The starting design is a 94-residue helical minibinder that lays its first helix across the helices and strands of its target, a bacterial protein of the polyketide cyclase/dehydrase/lipid transport family. The structures and binding effects described here are all predictions, not measurements.

Target: MKYSLKIIIDLPLKDTIDKMDTLENLKKWQDGLISARVISGNFGEQGAKTELKYDFGKRKITMIETILETEMPHHLIAEYRAPGVLNIQKNTFESTEDGKTVWRSENMFKFEGLGMKTLGLLMPGIFKKQSLKYMRDFKSFAESEIA

Starting binder: GEEEEEDELIRFNYQMFFALADVFERLDAIAKRAAAAAAESDPDARRRRRREIMRELMDVLEDLAEIQAEAKRFLLRRLRRREGGGDDEEEEEE

Predicted starting complex, target first:
């Protein structure tokens, strides 16, 4: 399953990346995130692994983020792994002529097991909507902390 | 407001996806073990396997009943908000 998303953030590229690459900021904008812990390497660097724990009330989800490739401020490829699901997320960032940031996200999902595969085929829009909400929440966070 | 209700729906659907996927995986595993138990030639082993399978199926059905009740409460809350102007307290259900 694949999809692409784009959002414009009303901040300069450097400021946008600085807010995104700060471990302490993740809880400020990611809905449901209760824990972000680096388990290997240094946060944001290639090869780094970070454990992300989410609590949505009735369901808790744990993901391992692995930074596969980084060439910031323009390019970040991350892997997100949870039981039965793998997401490869390619992020690109560009400056606009008027000093804003264009964030593009290309997502690929692989599902393992009958349950995940079946629901992944029947409910493909769930992940795209969650991804867009995630990007909009970051935009709102980043723009509200103008300093 | 409307954005907060949309975010609530996205969050509900997202976590519900994982809950339902788990139920499907467990039912598939139960079906495979039931087929294997039917082919078991030892009567005592076959009976033991069937009891274990039945217990696991009861657990899955109980979890599915909880999922269904959760979804019903969620939908009823949204219907009451839309009909009642969005601020009504919901009553507990049995």
């Amino acid at each position: 399953m694949k999809y692409s998303l784009k959002i414009i953030i009303d901040l300069p590229l450097k400021d946008t990346i600085d807010k995104m690459d700060t471990l302490e900021n993740l809880k400020k904008w990611q809905d449901g995130l209760i824990s972000a812990r680096v388990i290997s390497g240094n946060f944001g660097e290639q090869g780094a692994k970070t454990e992300l724990k989410y609590d949505f009330g009735k369901r808790k989800i744990t993901m391992i983020e692995t930074i596969l490739e980084t060439e910031m401020p323009h390019h970040l490829i991350a892997e997100y792994r949870a039981p039965g699901v793998l997401n490869i997320q390619k992020n690109t960032f560009e400056s606009t002529e008027d000093g804003k940031t264009v964030w593009r996200s290309e997502n690929m999902f692989k599902f393992e097991g009958l349950g995940m595969k079946t629901l992944g085929l029947l409910m493909p829009g769930i992940f795209k909507k969650q991804s867009l909400k995630y990007m909009r929440d970051f935009k709102s966070f980043a723009e509200s902390e103008i300093a | 407001g409307e954005e907060e209700e949309e975010d609530e729906l996205i969050r509900f659907n997202y976590q519900m996806f994982f809950a339902l996927a788990d139920v499907f995986e467990r039912l598939d595993a139960i079906a495979k073990r039931a087929a294997a138990a039917a082919a078991e030639s030892d009567p005592d082993a076959r009976r033991r396997r069937r009891r274990e399978i039945m217990r696991e199926l009861m657990d899955v059905l109980e979890d599915l009943a909880e999922i269904q009740a959760e979804a019903k409460r969620f939908l009823l809350r949204r219907l009451r908000r839309r009909e009642g102007g969005g601020d009504d307290e919901e009553e507990e259900e049995e």

The binder's Y14, F17 and F18 meet a hydrophobic patch that includes the target's F56, I61, M116 and F127. On one side, binder D7, I10 and R11 face charged and polar residues. On the other, binder F24, E25 and D28 lie along the target's L114 to L119. Each mutant is built on the best design so far, the incumbent, and compared with it.

The first mutant combines D7W, Q15V and A21Y. D7 lies against the target's K133, Q15 against F56 and R59, and A21 against M116. The calculation disfavors the trio and finds no reliable binding arrangement. Either large aromatic could crowd the interface, but the edits cannot be judged separately.

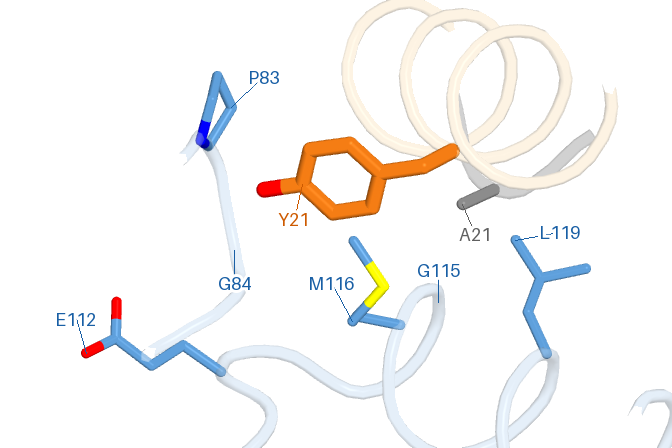
A21Y near target G115, M116 and L119, with the old side chain gray, the new one orange and target residues blue. Only one of the repeated predictions is pictured each time, with dashes for its possible hydrogen bonds; only those that persist from model to model count as bonds in the text.

I10S changes an isoleucine resting on the target's K129, Q130 and K133. It is disfavored, and the binder's placement becomes uncertain. Those polar side chains have greasy stems, which serine is probably too small and polar to cover.

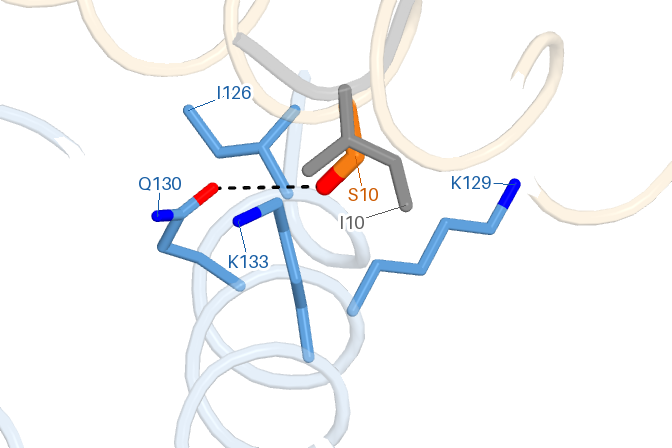
I10S with target I126, K129, Q130 and K133.

F17E replaces a ring surrounded by the target's F111, M116, L119, G120, M123 and F127. The calculation strongly disfavors it and yields no dependable complex. Burying a carboxylate among nonpolar residues would be costly, as would losing the ring's packing.

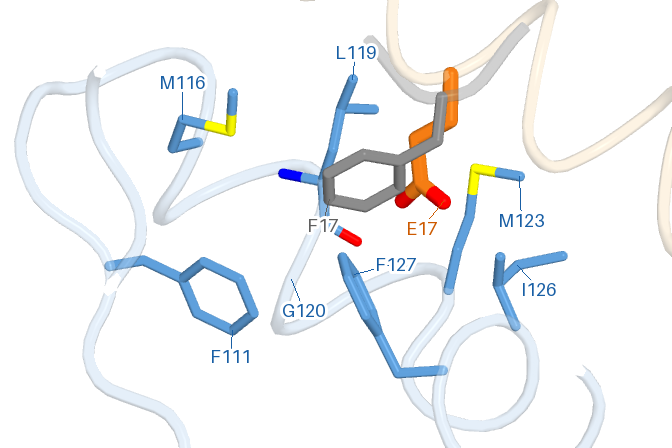
F17E, overlaid on the earlier design's pose, among target F111, M116, L119, M123 and F127.

D28N removes the charge from a residue that touches the target's L114. The prediction is essentially unchanged. Asparagine keeps the contact, so the charge seems unimportant.

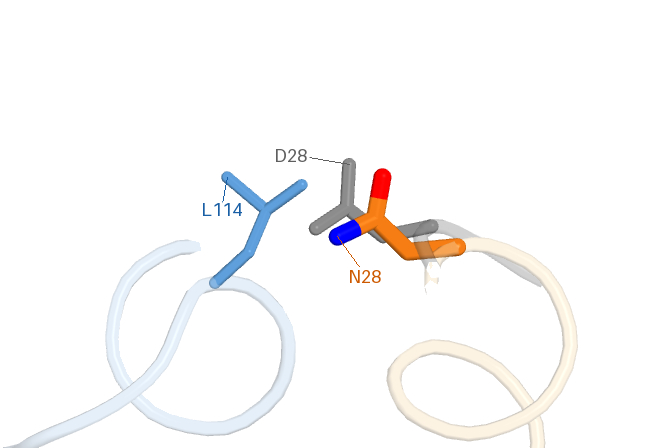
D28N beside target L114.

R11Q alters an arginine that forms a salt bridge with the target's D31 and leans on F56. The calculation is indifferent. Glutamine loses the bridge, keeps F56 and reaches K133, suggesting that the ion pair is replaceable. The starting design remains the incumbent.

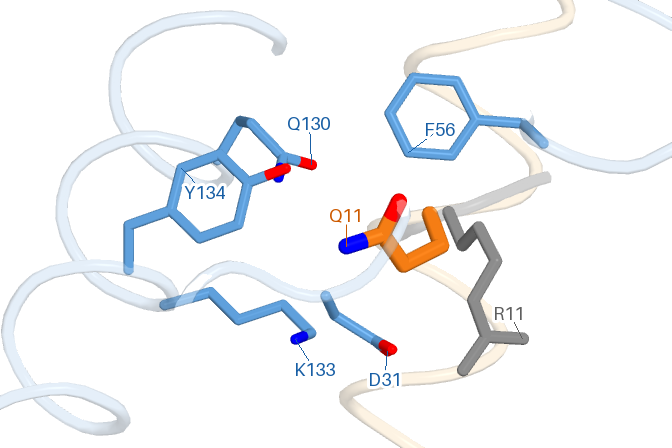
R11Q with target D31, F56 and K133.

E3R and D22P come together, at positions with no consistent target contact. The pair is favored by the calculation. R3 forms a salt bridge with the target's D137, though it also lies against the like-charged R136, while P22 stays clear of the target. Nearby, binder F17 picks up target I126 as N13 and Y14 let it go. The new bridge or the removal of acidic groups may help, but neither edit is tested alone. Both are carried forward.

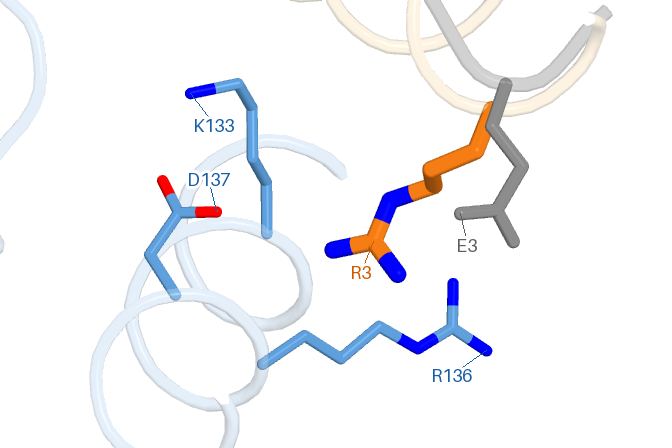
E3R near target K133, R136 and D137.

Y14M swaps out a tyrosine now touching the target's F56, F127 and Q130. The result is about level with the incumbent. Methionine keeps those neighbors and adds I126, so a flexible hydrophobic chain can apparently stand in for the ring. The edit is not adopted here.

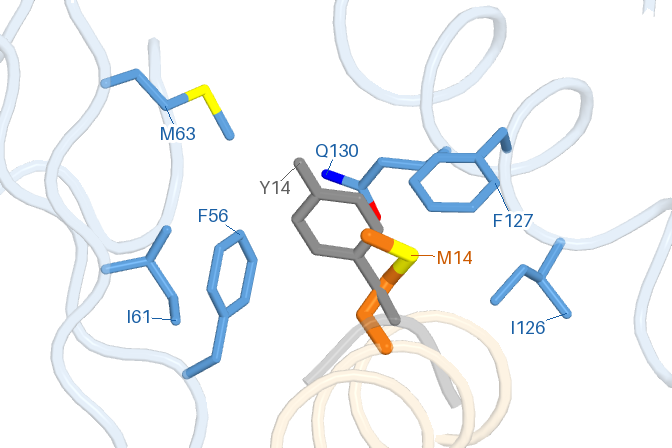
Y14M with target F56, I126, F127 and Q130.

Y14V revisits that tyrosine, paired with A21Y at the alanine against the target's M116. This mutant is disfavored. V14 touches target F56, I126 and Q130 but misses F127, while Y21 stays on M116. Valine may be too short or tyrosine too bulky. A21Y has now appeared in two disfavored mutants, though never alone.

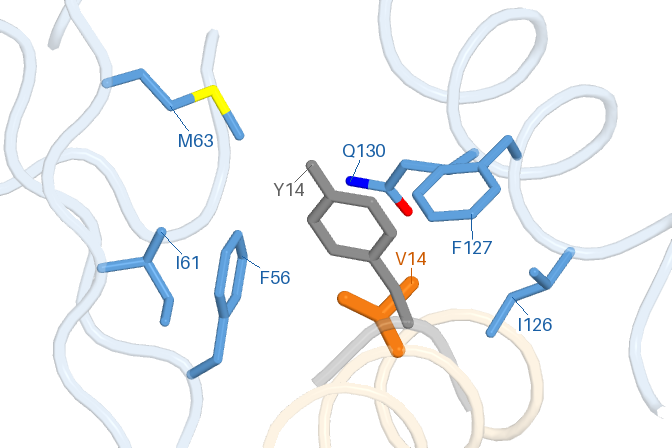
Y14V with target F56, I126, F127 and Q130.

F17H puts a different ring into the site lined by the target's F111, M116, L119, M123, I126 and F127. The calculation disfavors it heavily, with no trustworthy placement. Histidine is smaller and more polar than phenylalanine. Together with the glutamate result, this suggests that the site needs a substantial nonpolar group, and that a flat ring is not enough.

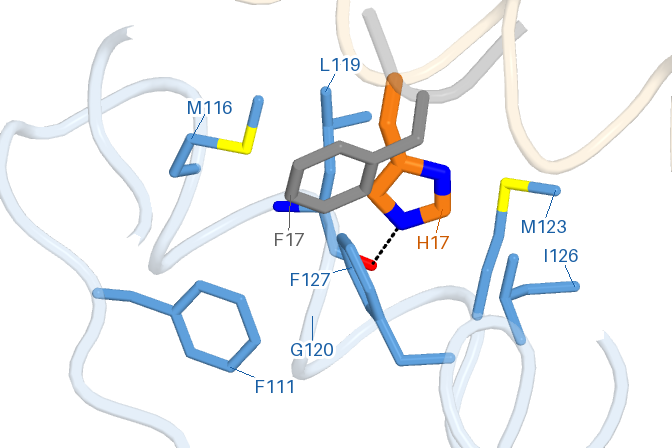
F17H among target F111, M116, L119, M123, I126 and F127.

F24M changes the phenylalanine lying on the target's G115, L119 and L122. It makes no appreciable difference. Methionine keeps G115 and L119 and trades L122 for T118, so this surface seems content with either hydrophobic shape.

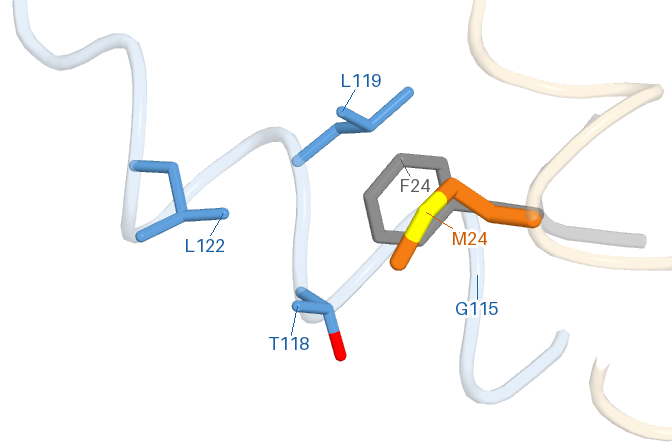
F24M with target G115, T118, L119 and L122.

R11Y is paired with L20T. R11 bridges to the target's D31 and touches F56, and L20 rests on L119. The calculation strongly disfavors the combination and cannot settle on a complex. Since glutamine was tolerated at 11, the lost bridge alone is an unlikely cause. Tyrosine's bulk or the shorter, more polar threonine could be responsible.

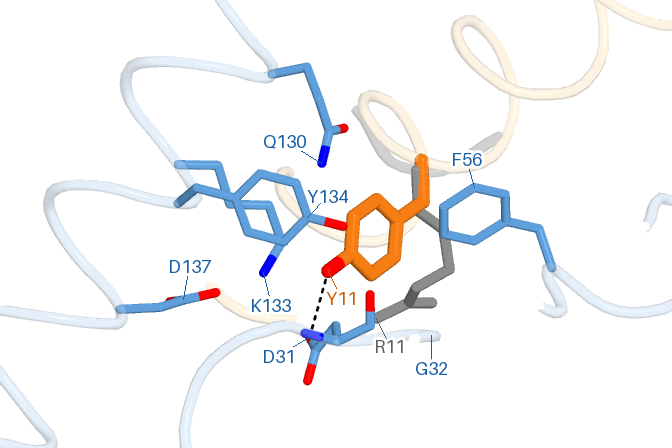
R11Y near target D31, F56, K133 and Y134.

F18W enlarges a ring that contacts the target's I61 and F127. It is favored by the calculation. Tryptophan keeps both and also reaches F56, A82 and V85, probably filling hydrophobic space on the strands that phenylalanine left open. Elsewhere, binder P22 meets target R59, and binder E70 forms a salt bridge with target K58. W18 joins R3 and P22 in the incumbent.

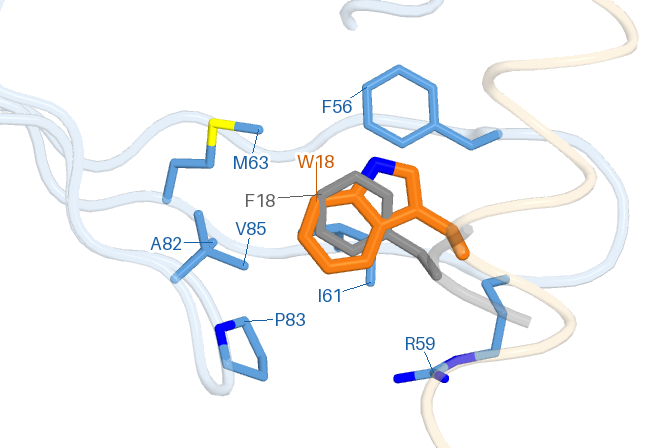
F18W with target F56, I61, A82 and V85.

D7F and L20W introduce aromatics at two positions. D7 touches the target's K133 near the like-charged D137, and L20 sits on L119. The mutant is disfavored by a wide margin. F7 lies against target K133 and R136, and W20 still touches L119, while binder F24 loses target L122. The contacts do not explain so large a drop, and neither edit can be singled out.

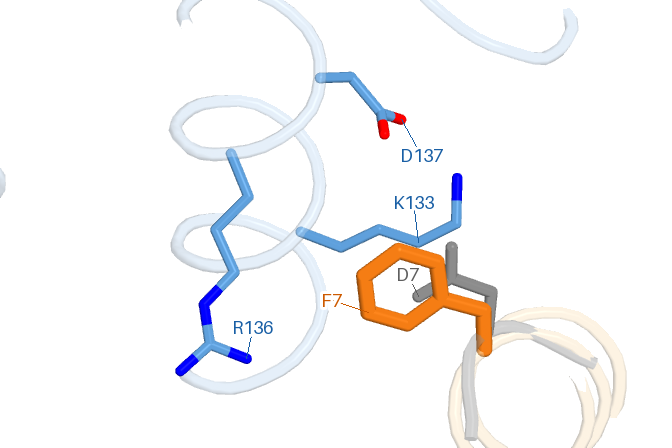
D7F near target K133, R136 and D137.

E93R reverses a charge in the binder's tail, which has no lasting contact with the target. The calculation is neutral. Arginine finds no partner either, and the edit is left behind.

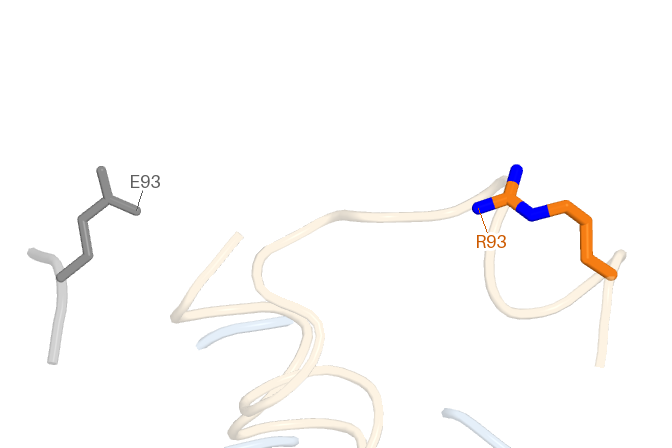
E93R, with the old binder overlaid on the new pose and no target residue close enough to draw.

Y14M returns alongside E25M and A34L. Y14 touches the target's F56, I126, F127 and Q130, E25 touches M116, and A34 has no regular target contact. The calculation favors the set. M14 keeps the tyrosine's neighbors, M25 adds target P83, and L34 stays off the interface, while binder F17 gains target V85. Methionine plausibly suits the nonpolar P83 and M116 better than glutamate does. Y14M alone was neutral in an earlier background, which hints at the other edits without isolating either. All three are kept.

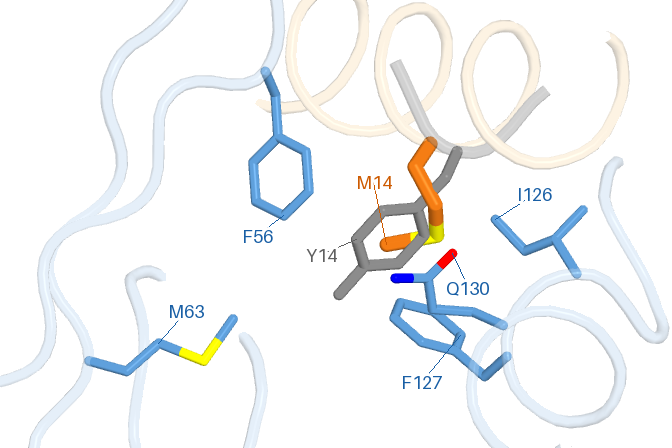
Y14M with target F56, I126, F127 and Q130.

L20V shortens the leucine on the target's L119. It is disfavored. Valine keeps the contact, so the contacts alone give no explanation. It may pack less snugly, and its branching close to the backbone suits a helix less well. Leucine stays.

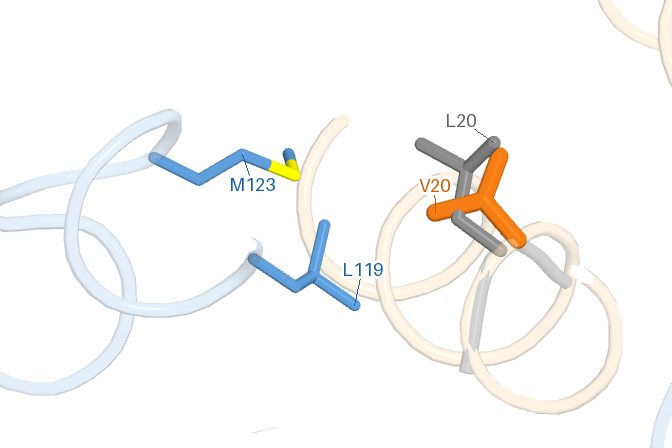
L20V beside target L119 and M123.

The best design overall carries E3R, Y14M, F18W, D22P, E25M and A34L. The calculation favors it greatly over the start and predicts its interface with confidence.

Final binder: GEREEEDELIRFNMQMFWALAPVFMRLDAIAKRLAAAAAESDPDARRRRRREIMRELMDVLEDLAEIQAEAKRFLLRRLRRREGGGDDEEEEEE

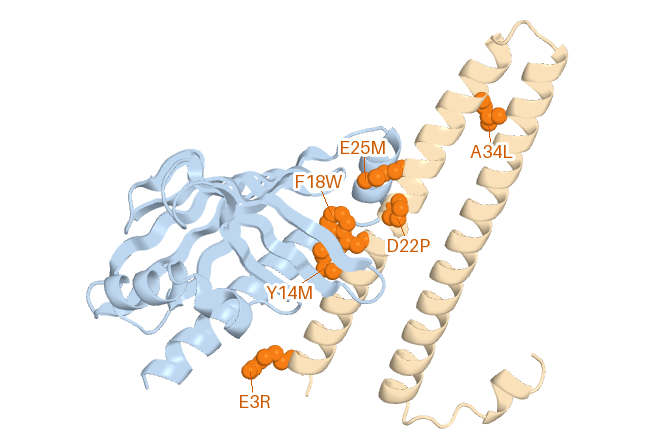
The final complex, with the target pale blue, the binder pale orange and side chains that differ from the start as orange spheres.

The predictions favor a helix with a well-filled hydrophobic center. Binder position 17 wants a large nonpolar side chain, here phenylalanine, among the target's F111, M116, L119, M123 and F127. Position 18 prefers tryptophan, which spans target F56, I61, A82 and V85 and, in the final model, also makes a backbone hydrogen bond with R59. Flanking them, the calculation prefers isoleucine to serine at 10, against the stems of target K129 and K133, and leucine to valine at 20, against target L119. Tyrosine or methionine serves at 14, and phenylalanine or methionine at 24. Methionine at 25 fits beside target P83 and M116, though its support comes only from a combination.

Charge at the margins appears to matter less. Binder positions 11 and 28 accept neutral amides, and the salt bridge from R3 does not persist in the final model. The predictions argue most clearly against polar or charged residues at 17 and against trimming 10 or 20. They also suggest caution with large aromatics at 7, 11, 20 and 21, which appear only in disfavored combinations.